# Fitting an antibody to ribosomal protein uL23

How can a binder cover exposed hydrophobic side chains while satisfying the polar backbone that runs between them? This is the problem posed by a site of loops, strands and a short helical stretch on large ribosomal subunit protein uL23 from Candidatus Magasanikbacteria. All structures and binding outcomes here are computed predictions, not assay results.

Target: MAKVGSSVLVMPLLSEKTTLQETMGQYTFVIEDSATKVEVKKAVTALYGVKPVRVNIVRMDGKQVRFGKRMGQRANYKKAIVTLPKGKQISIHAGV

Starting antibody Fv: VH: EVQLQQSGAELVRPGALVKLSCKASGFSIFISPIHWVKQRPEQGLELIGWIFPLEDKIIYDPKFQDKASITADTSSNTAYLQLSSLTSEDTAVYYCARLLFVVLRYWGQGTTLTVSS VL: DIKMTQSPSSMSASLGESVTITCKASRDIKNLLSWYQQKPWKSPKTLIYYAKFLQDGVPSRFSGSGSGQDYSLTISSLESDDTATYYCLQLYKNPSTFGSGTKLELK

Predicted structure:
Amino acid sequence: MAKVGSSVLVMPLLSEKTTLQETMGQYTFVIEDSATKVEVKKAVTALYGVKPVRVNIVRMDGKQVRFGKRMGQRANYKKAIVTLPKGKQISIHAGV
Amino acid sequence: EVQLQQSGAELVRPGALVKLSCKASGFSIFISPIHWVKQRPEQGLELIGWIFPLEDKIIYDPKFQDKASITADTSSNTAYLQLSSLTSEDTAVYYCARLLFVVLRYWGQGTTLTVSS
Amino acid sequence: DIKMTQSPSSMSASLGESVTITCKASRDIKNLLSWYQQKPWKSPKTLIYYAKFLQDGVPSRFSGSGSGQDYSLTISSLESDDTATYYCLQLYKNPSTFGSGTKLELK
Repeated sequence: MAKVGSSVLVMPLLSEKTTLQETMGQYTFVIEDSATKVEVKKAVTALYGVKPVRVNIVRMDGKQVRFGKRMGQRANYKKAIVTLPKGKQISIHAGV
Repeated sequence: EVQLQQSGAELVRPGALVKLSCKASGFSIFISPIHWVKQRPEQGLELIGWIFPLEDKIIYDPKFQDKASITADTSSNTAYLQLSSLTSEDTAVYYCARLLFVVLRYWGQGTTLTVSS
Repeated sequence: DIKMTQSPSSMSASLGESVTITCKASRDIKNLLSWYQQKPWKSPKTLIYYAKFLQDGVPSRFSGSGSGQDYSLTISSLESDDTATYYCLQLYKNPSTFGSGTKLELK
């Protein structure tokens, strides 16, 4: 079932790697598990007024964490890497 | 269904410490920032701070840095707000809320805290 | 901290009228502003996000506008259910800050 608007975008992802990707026109969002490429593309277009040329969805395995001799695992999540047309930029950084 | 279920009303004495809880269902608090908001009787909303476990990030409004401690337990999917050295000015309703993109989209029902001698 | 100056603090209006509530930020907040409705003894409810987008399930008589430092919430064709206090919130810079609220009453 397709979703529209910001309901598929959870949060822009801010890291050293994503900051470097933005210089190349790539922007990263944490997305809902059910989100599709089409839904992400529509959401970015509606929110920022720029139609992405490509959306890549990456599944992130939860990190394994150690508590003494035990292992635990954080939740899995998905992110979307949104590639914009050459020369286009969007401002995705909230709370900076 | 996304829900934030907060702990029950508290009646405490000045100088005490209280820990309020906010249990999430329908989503993981690991990937969603959880905000805490204070509302004194018949007054406006004030942000206390927020936690984003994915980035190991906790942010406080400076007004609350010496009053509040925000934590999360991702294994129980629960966020916590601890308030210390309670005074009558801490009497308020406390809300937790889930940030989704650029809006506090989902809100808990609120926990009433009364600080009375 | 970014100061959000919300006005008016209270207002009265009649059924069917159009009202506008404003928030002015102390600096450009890049449309990272949301609007909330709160009825007595209830949790706030989202109306508008990113300055102008209507949250799912909110009637289209609510609209948001503005950019830079100046933002508005307009409620057209007021209904009795619109009696509430309205708040803006900036999410541009930490700490995020609310406007002081606007209490709307029907005559």

Binder residues are marked HC (heavy chain) or LC (light chain), and unmarked residues belong to the target. Numbering is sequential along each chain. Each mutant is built on, and compared with, the best design so far.

## HC F52E and LC K93I

HC F52, in CDR-H2, rests against target M11, while LC K93, in CDR-L3, grazes G95. With glutamate and isoleucine in their places, predicted binding is much weaker, and the starting design stays.

The mutant cannot be placed reliably on the target. A charge beside the hydrophobic M11 is a plausible cause, although the substitutions are not tested separately.

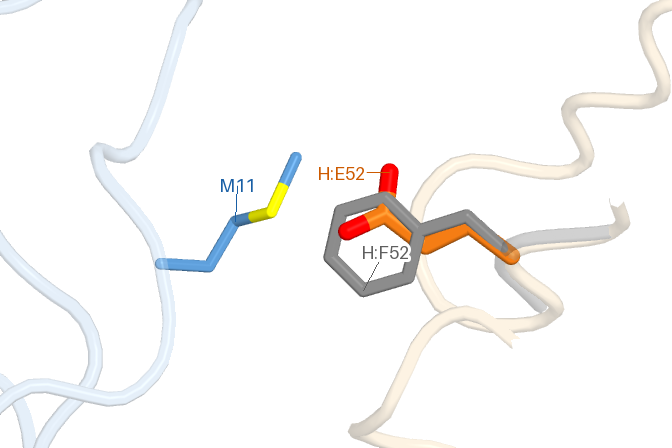
HC F52E is overlaid on the earlier pose beside target M11, with the old side chain gray, the new one orange and the target blue. Dashes in these pictures mark polar contacts in a single prediction; a bond that most other predictions lack is treated as absent in the text.

## HC F101L and LC L32V

HC F101, in CDR-H3, contacts target S6, L47 and Y48, and its backbone hydrogen-bonds to that of V10. LC L32, in CDR-L1, brushes H93. The pair is predicted to be advantageous and is carried forward.

HC L101 keeps the backbone bond but lies among L9, M11, P12 and F29, while LC V32 skims A94. Elsewhere, HC W50 reaches M11, HC K57 bonds to the V96 backbone, and HC D56 loses its salt bridge with R74. Leucine may fit this nonpolar patch better than a flat ring, though either substitution could contribute.

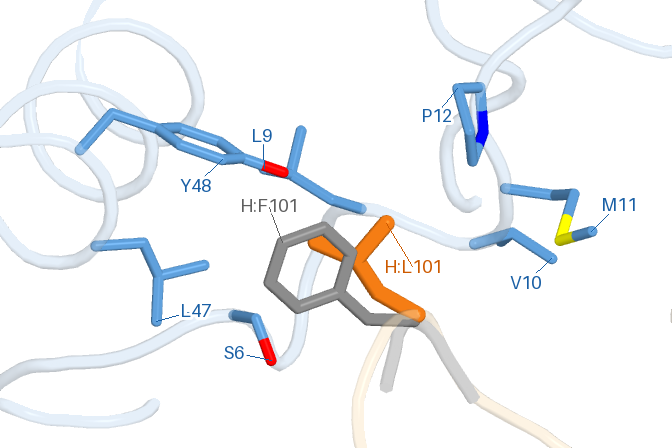
HC F101L is shown with target S6, L9 to P12, L47 and Y48.

## HC L99K and LC D56N

HC L99, in CDR-H3, lightly touches target V10 and M11; LC D56, in CDR-L2, has no lasting contact. These substitutions are expected to hurt and are dropped.

The lysine hydrogen-bonds to the G95 backbone and HC L100 meets S7, but HC L101 loses M11. The new bond may not repay the cost of bringing a charge near hydrophobic residues.

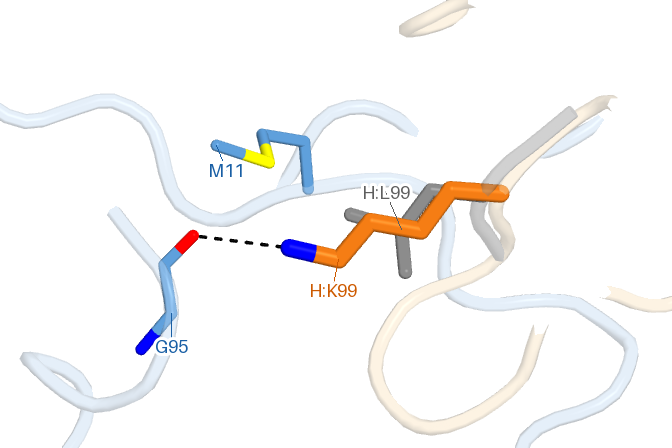
HC L99K is shown with target M11 and G95.

## LC L91P and LC N94F

In CDR-L3, LC L91 grazes target A94 and G95, and LC N94 grazes G95. Predicted binding is weaker for this mutant, so neither substitution is kept.

Proline makes the same faint contacts, and phenylalanine settles against V96. However, HC K57 loses its bond to V96, HC I31 loses V30 and HC L101 loses M11. The added bulk or a stiffer loop may shift the heavy chain's footing.

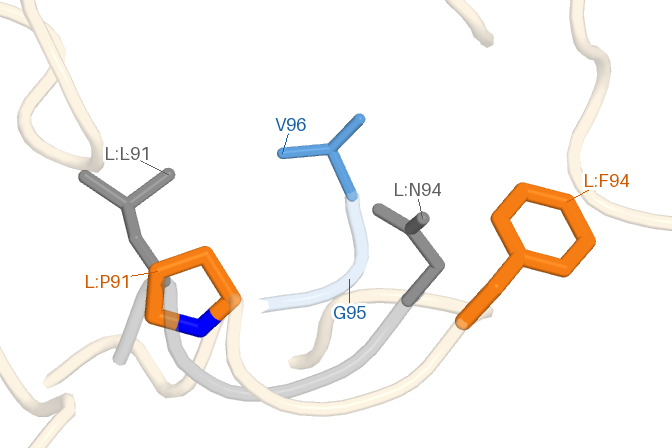
LC L91P and LC N94F appear with target G95 and V96.

## LC F53Y

LC F53, in CDR-L2, lies against target V4, A46 and L47. Adding a hydroxyl makes predicted binding stronger, and this mutant becomes the best design so far.

Tyrosine still touches V4 and A46 and now hydrogen-bonds to the A46 backbone. HC E55 also gains L13, and HC L101 gains H93. The likely benefit is a ring that covers nonpolar surface while offering the helix backbone a polar partner.

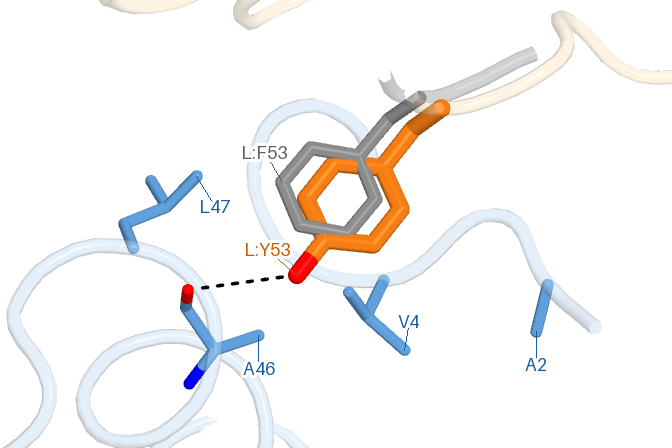
LC F53Y is shown with target A2, V4, A46 and L47.

## HC P33F

HC P33, in CDR-H1, sits against target M11. Phenylalanine here is predicted to be severely damaging, so proline remains.

No reliable bound arrangement emerges. The larger ring probably has no room beside M11, or the loop may need proline to hold its shape.

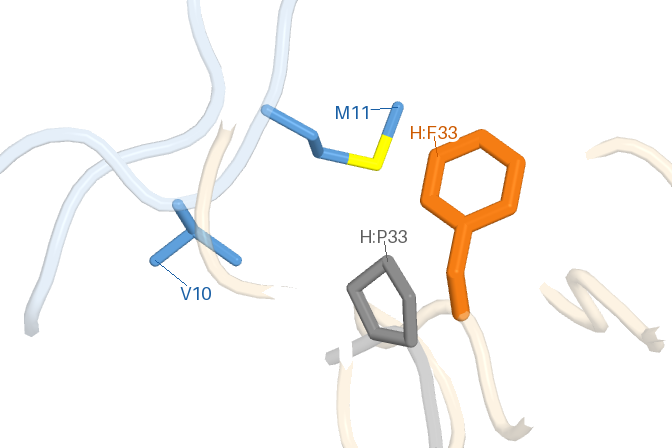
HC P33F appears with target V10 and M11.

## HC L54M and HC K57T

In CDR-H2, HC L54 contacts target Y77 and HC K57 hydrogen-bonds to the V96 backbone. The mutant has weaker predicted binding and is set aside.

Methionine spreads across L13, V30 and Y77, but threonine makes no stable contact, and LC Y53 loses its bond to A46. The wider hydrophobic contact apparently fails to make up for the lost hydrogen bonds.

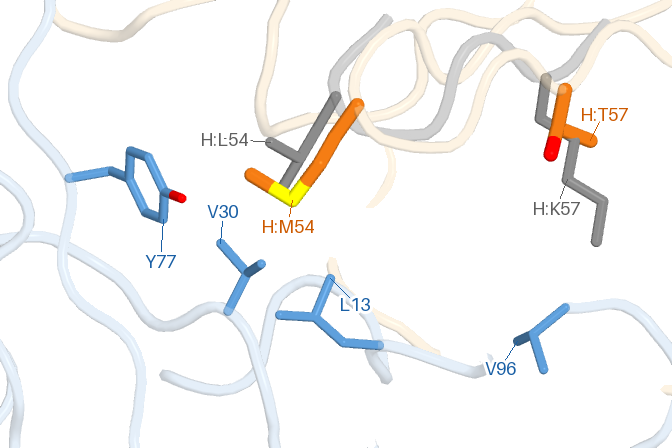
HC L54M and HC K57T are shown with target L13, V30, Y77 and V96.

## HC L100I and LC Y49F

HC L100, in CDR-H3, touches target S6 and V10. The framework residue LC Y49 touches S6 and bonds to the V4 backbone. Together these substitutions are expected to hurt greatly and are discarded.

Isoleucine retains only V10, and phenylalanine touches V4 without the hydrogen bond. Nearby contacts rearrange, with HC L101 gaining V10 but losing P12 and H93. The missing hydroxyl, branching closer to the CDR-H3 backbone, or both could be responsible.

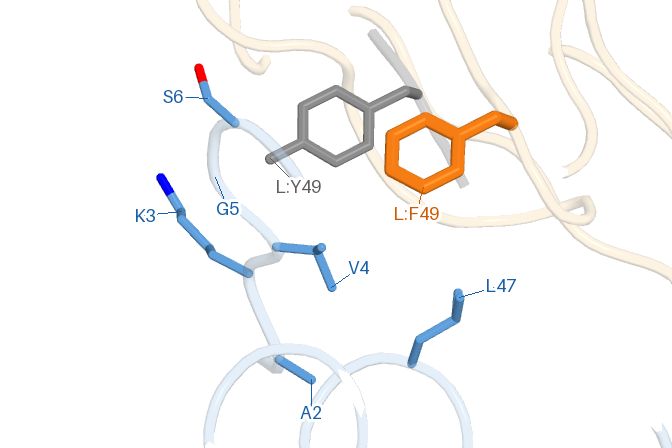
LC Y49F appears with target A2 to S6 and L47.

## HC R98Y and LC Y92L

HC R98, in CDR-H3, forms a salt bridge with target E32. LC Y92, in CDR-L3, leans on H93 and pairs its backbone with A94 and G95. Predicted binding is far weaker after the exchange, and both original residues stay.

The mutant's position on the target is uncertain. Tyrosine cannot supply arginine's charge, and leucine may support the backbone pairing less well, but their shares of the loss are unknown.

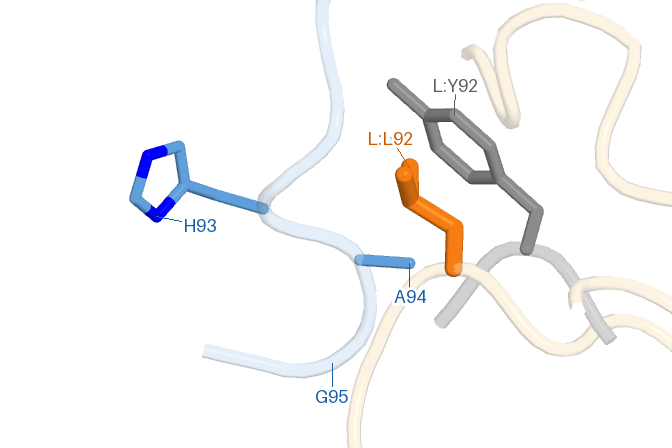
LC Y92L is shown with target H93, A94 and G95.

## HC E55L

HC E55, in CDR-H2, contacts target L13 and hydrogen-bonds to the L14 backbone. Leucine is predicted to be highly damaging and is not adopted.

It only brushes L13 and makes no bond to L14. This lone substitution suggests that a polar partner for the backbone matters more here than added hydrophobicity.

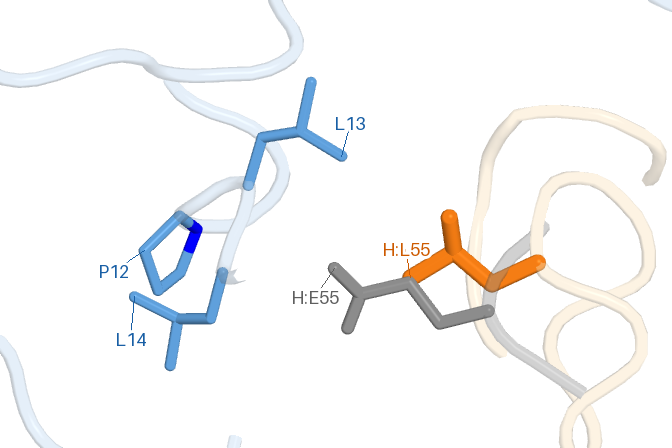
HC E55L appears with target P12, L13 and L14.

## HC I31V and LC K52Q

HC I31, in CDR-H1, contacts target V30 and Y77, while LC K52, in CDR-L2, has no persistent partner. The substitutions are expected to help, and both join the best design so far.

Valine keeps the same partners, and glutamine remains unengaged. HC L100 gains S7, whereas HC F30 loses R74, HC L54 loses Y77 and HC E55 loses L13. These contacts do not readily explain the improvement.

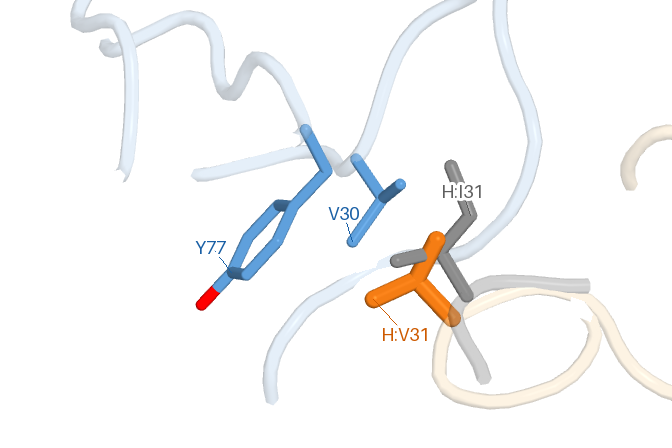
HC I31V is shown with target V30 and Y77.

## HC F52Y and LC D56K

HC F52 still rests on target M11, and LC D56 now grazes K3. This pair is predicted to be tolerated, with binding about unchanged, and is not carried forward.

Tyrosine keeps M11, while lysine finds no steady partner. Gains elsewhere, including a hydrogen bond from HC Y106 to E32, may offset losses such as the bond from HC E55 to L14. Taken with the earlier glutamate mutant, this suggests that a ring suits HC position 52.

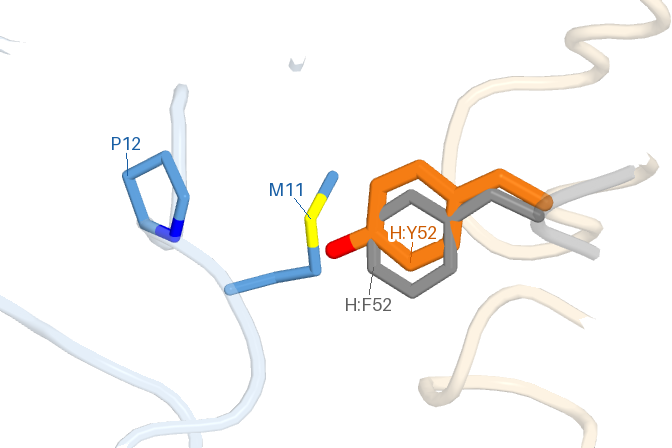
HC F52Y appears with target M11 and P12.

## HC F30L and LC N94S

HC F30, in CDR-H1, now lacks a stable contact, and LC N94 lies against target G95. The substitutions are predicted to be damaging and are left behind.

Leucine reaches R74, serine bonds to the G95 backbone, and further heavy-chain contacts form with L13, F67 and Y77. These gains leave the setback unexplained: additional contacts need not make a better design.

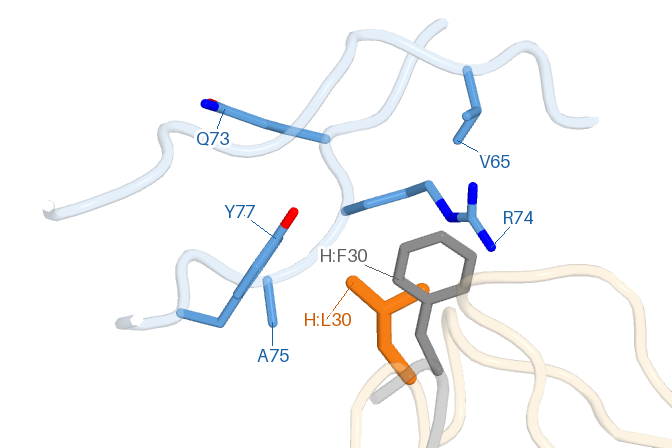
HC F30L is shown with target V65, Q73, R74, A75 and Y77.

## HC L100M and LC Y50K

HC L100 contacts target S7 and V10. LC Y50, in CDR-L2, covers L47 and bonds to its backbone. Much weaker predicted binding rules this mutant out.

Methionine trades S7 for E32, while lysine preserves both kinds of contact with L47. LC Y53 no longer nestles against A46, and LC L91 loses a backbone hydrogen bond to H93. The more flexible side chains may brace the interface less well, though neither can be blamed alone.

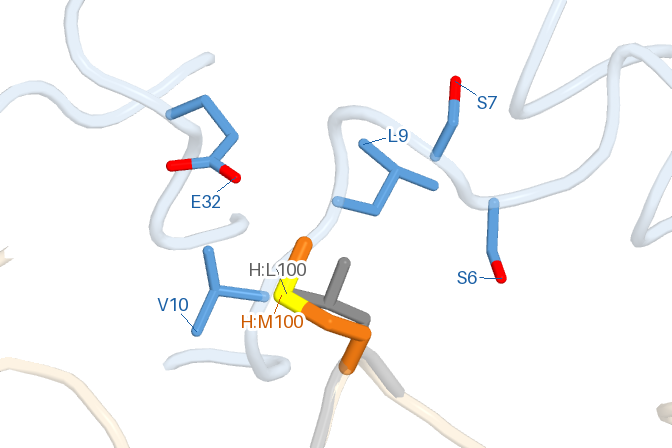
HC L100M appears with target S6, S7, L9, V10 and E32.

## LC Y50S

Here LC Y50, with its contact and hydrogen bond to target L47, is replaced on its own. Serine is expected to hurt, so tyrosine stays.

The new side chain scarcely reaches L47. It keeps a hydroxyl but is probably too short to deliver it to the backbone or to cover the leucine.

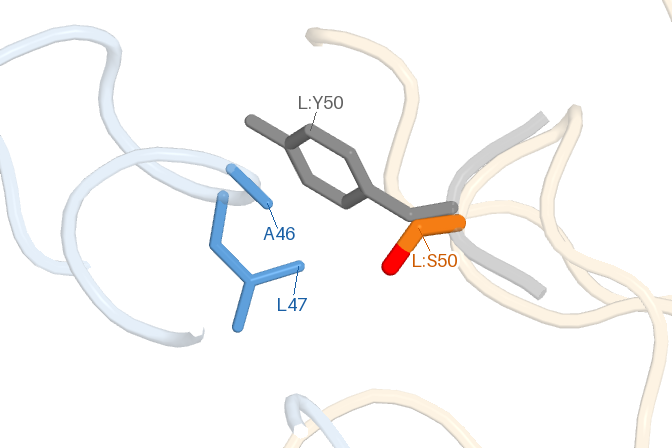
LC Y50S is shown with target A46 and L47.

## The resulting design

The best design overall carries HC I31V, HC F101L, LC L32V, LC K52Q and LC F53Y. Its predicted binding is far stronger than that of the starting design, and its interface is modelled with confidence.

Final sequence: VH: EVQLQQSGAELVRPGALVKLSCKASGFSIFVSPIHWVKQRPEQGLELIGWIFPLEDKIIYDPKFQDKASITADTSSNTAYLQLSSLTSEDTAVYYCARLLLVVLRYWGQGTTLTVSS VL: DIKMTQSPSSMSASLGESVTITCKASRDIKNVLSWYQQKPWKSPKTLIYYAQYLQDGVPSRFSGSGSGQDYSLTISSLESDDTATYYCLQLYKNPSTFGSGTKLELK

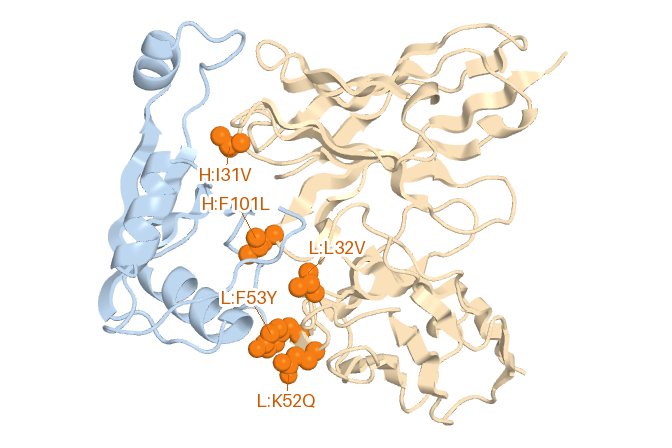
The whole final complex shows the target in pale blue and the binder in pale orange, with substituted side chains as orange spheres.

## What this target asks of a binder

The predictions favor closely fitted nonpolar side chains along target L9 to P12: HC P33, rings at HC positions 50 and 52, and leucines at HC positions 100 and 101. Valine at HC position 31 suffices against V30 and Y77.

Around this center, they favor partners for the target's backbone. The clearest evidence supports HC E55 for L14, LC Y53 for A46 and LC Y50 for L47. Paired substitutions suggest, less firmly, keeping LC Y49, LC Y92 and HC K57, along with the salt bridge from HC R98 to E32.

The predictions argue against charge near M11, a bulky ring at HC position 33, and trading backbone hydrogen bonds for extra hydrophobic contact.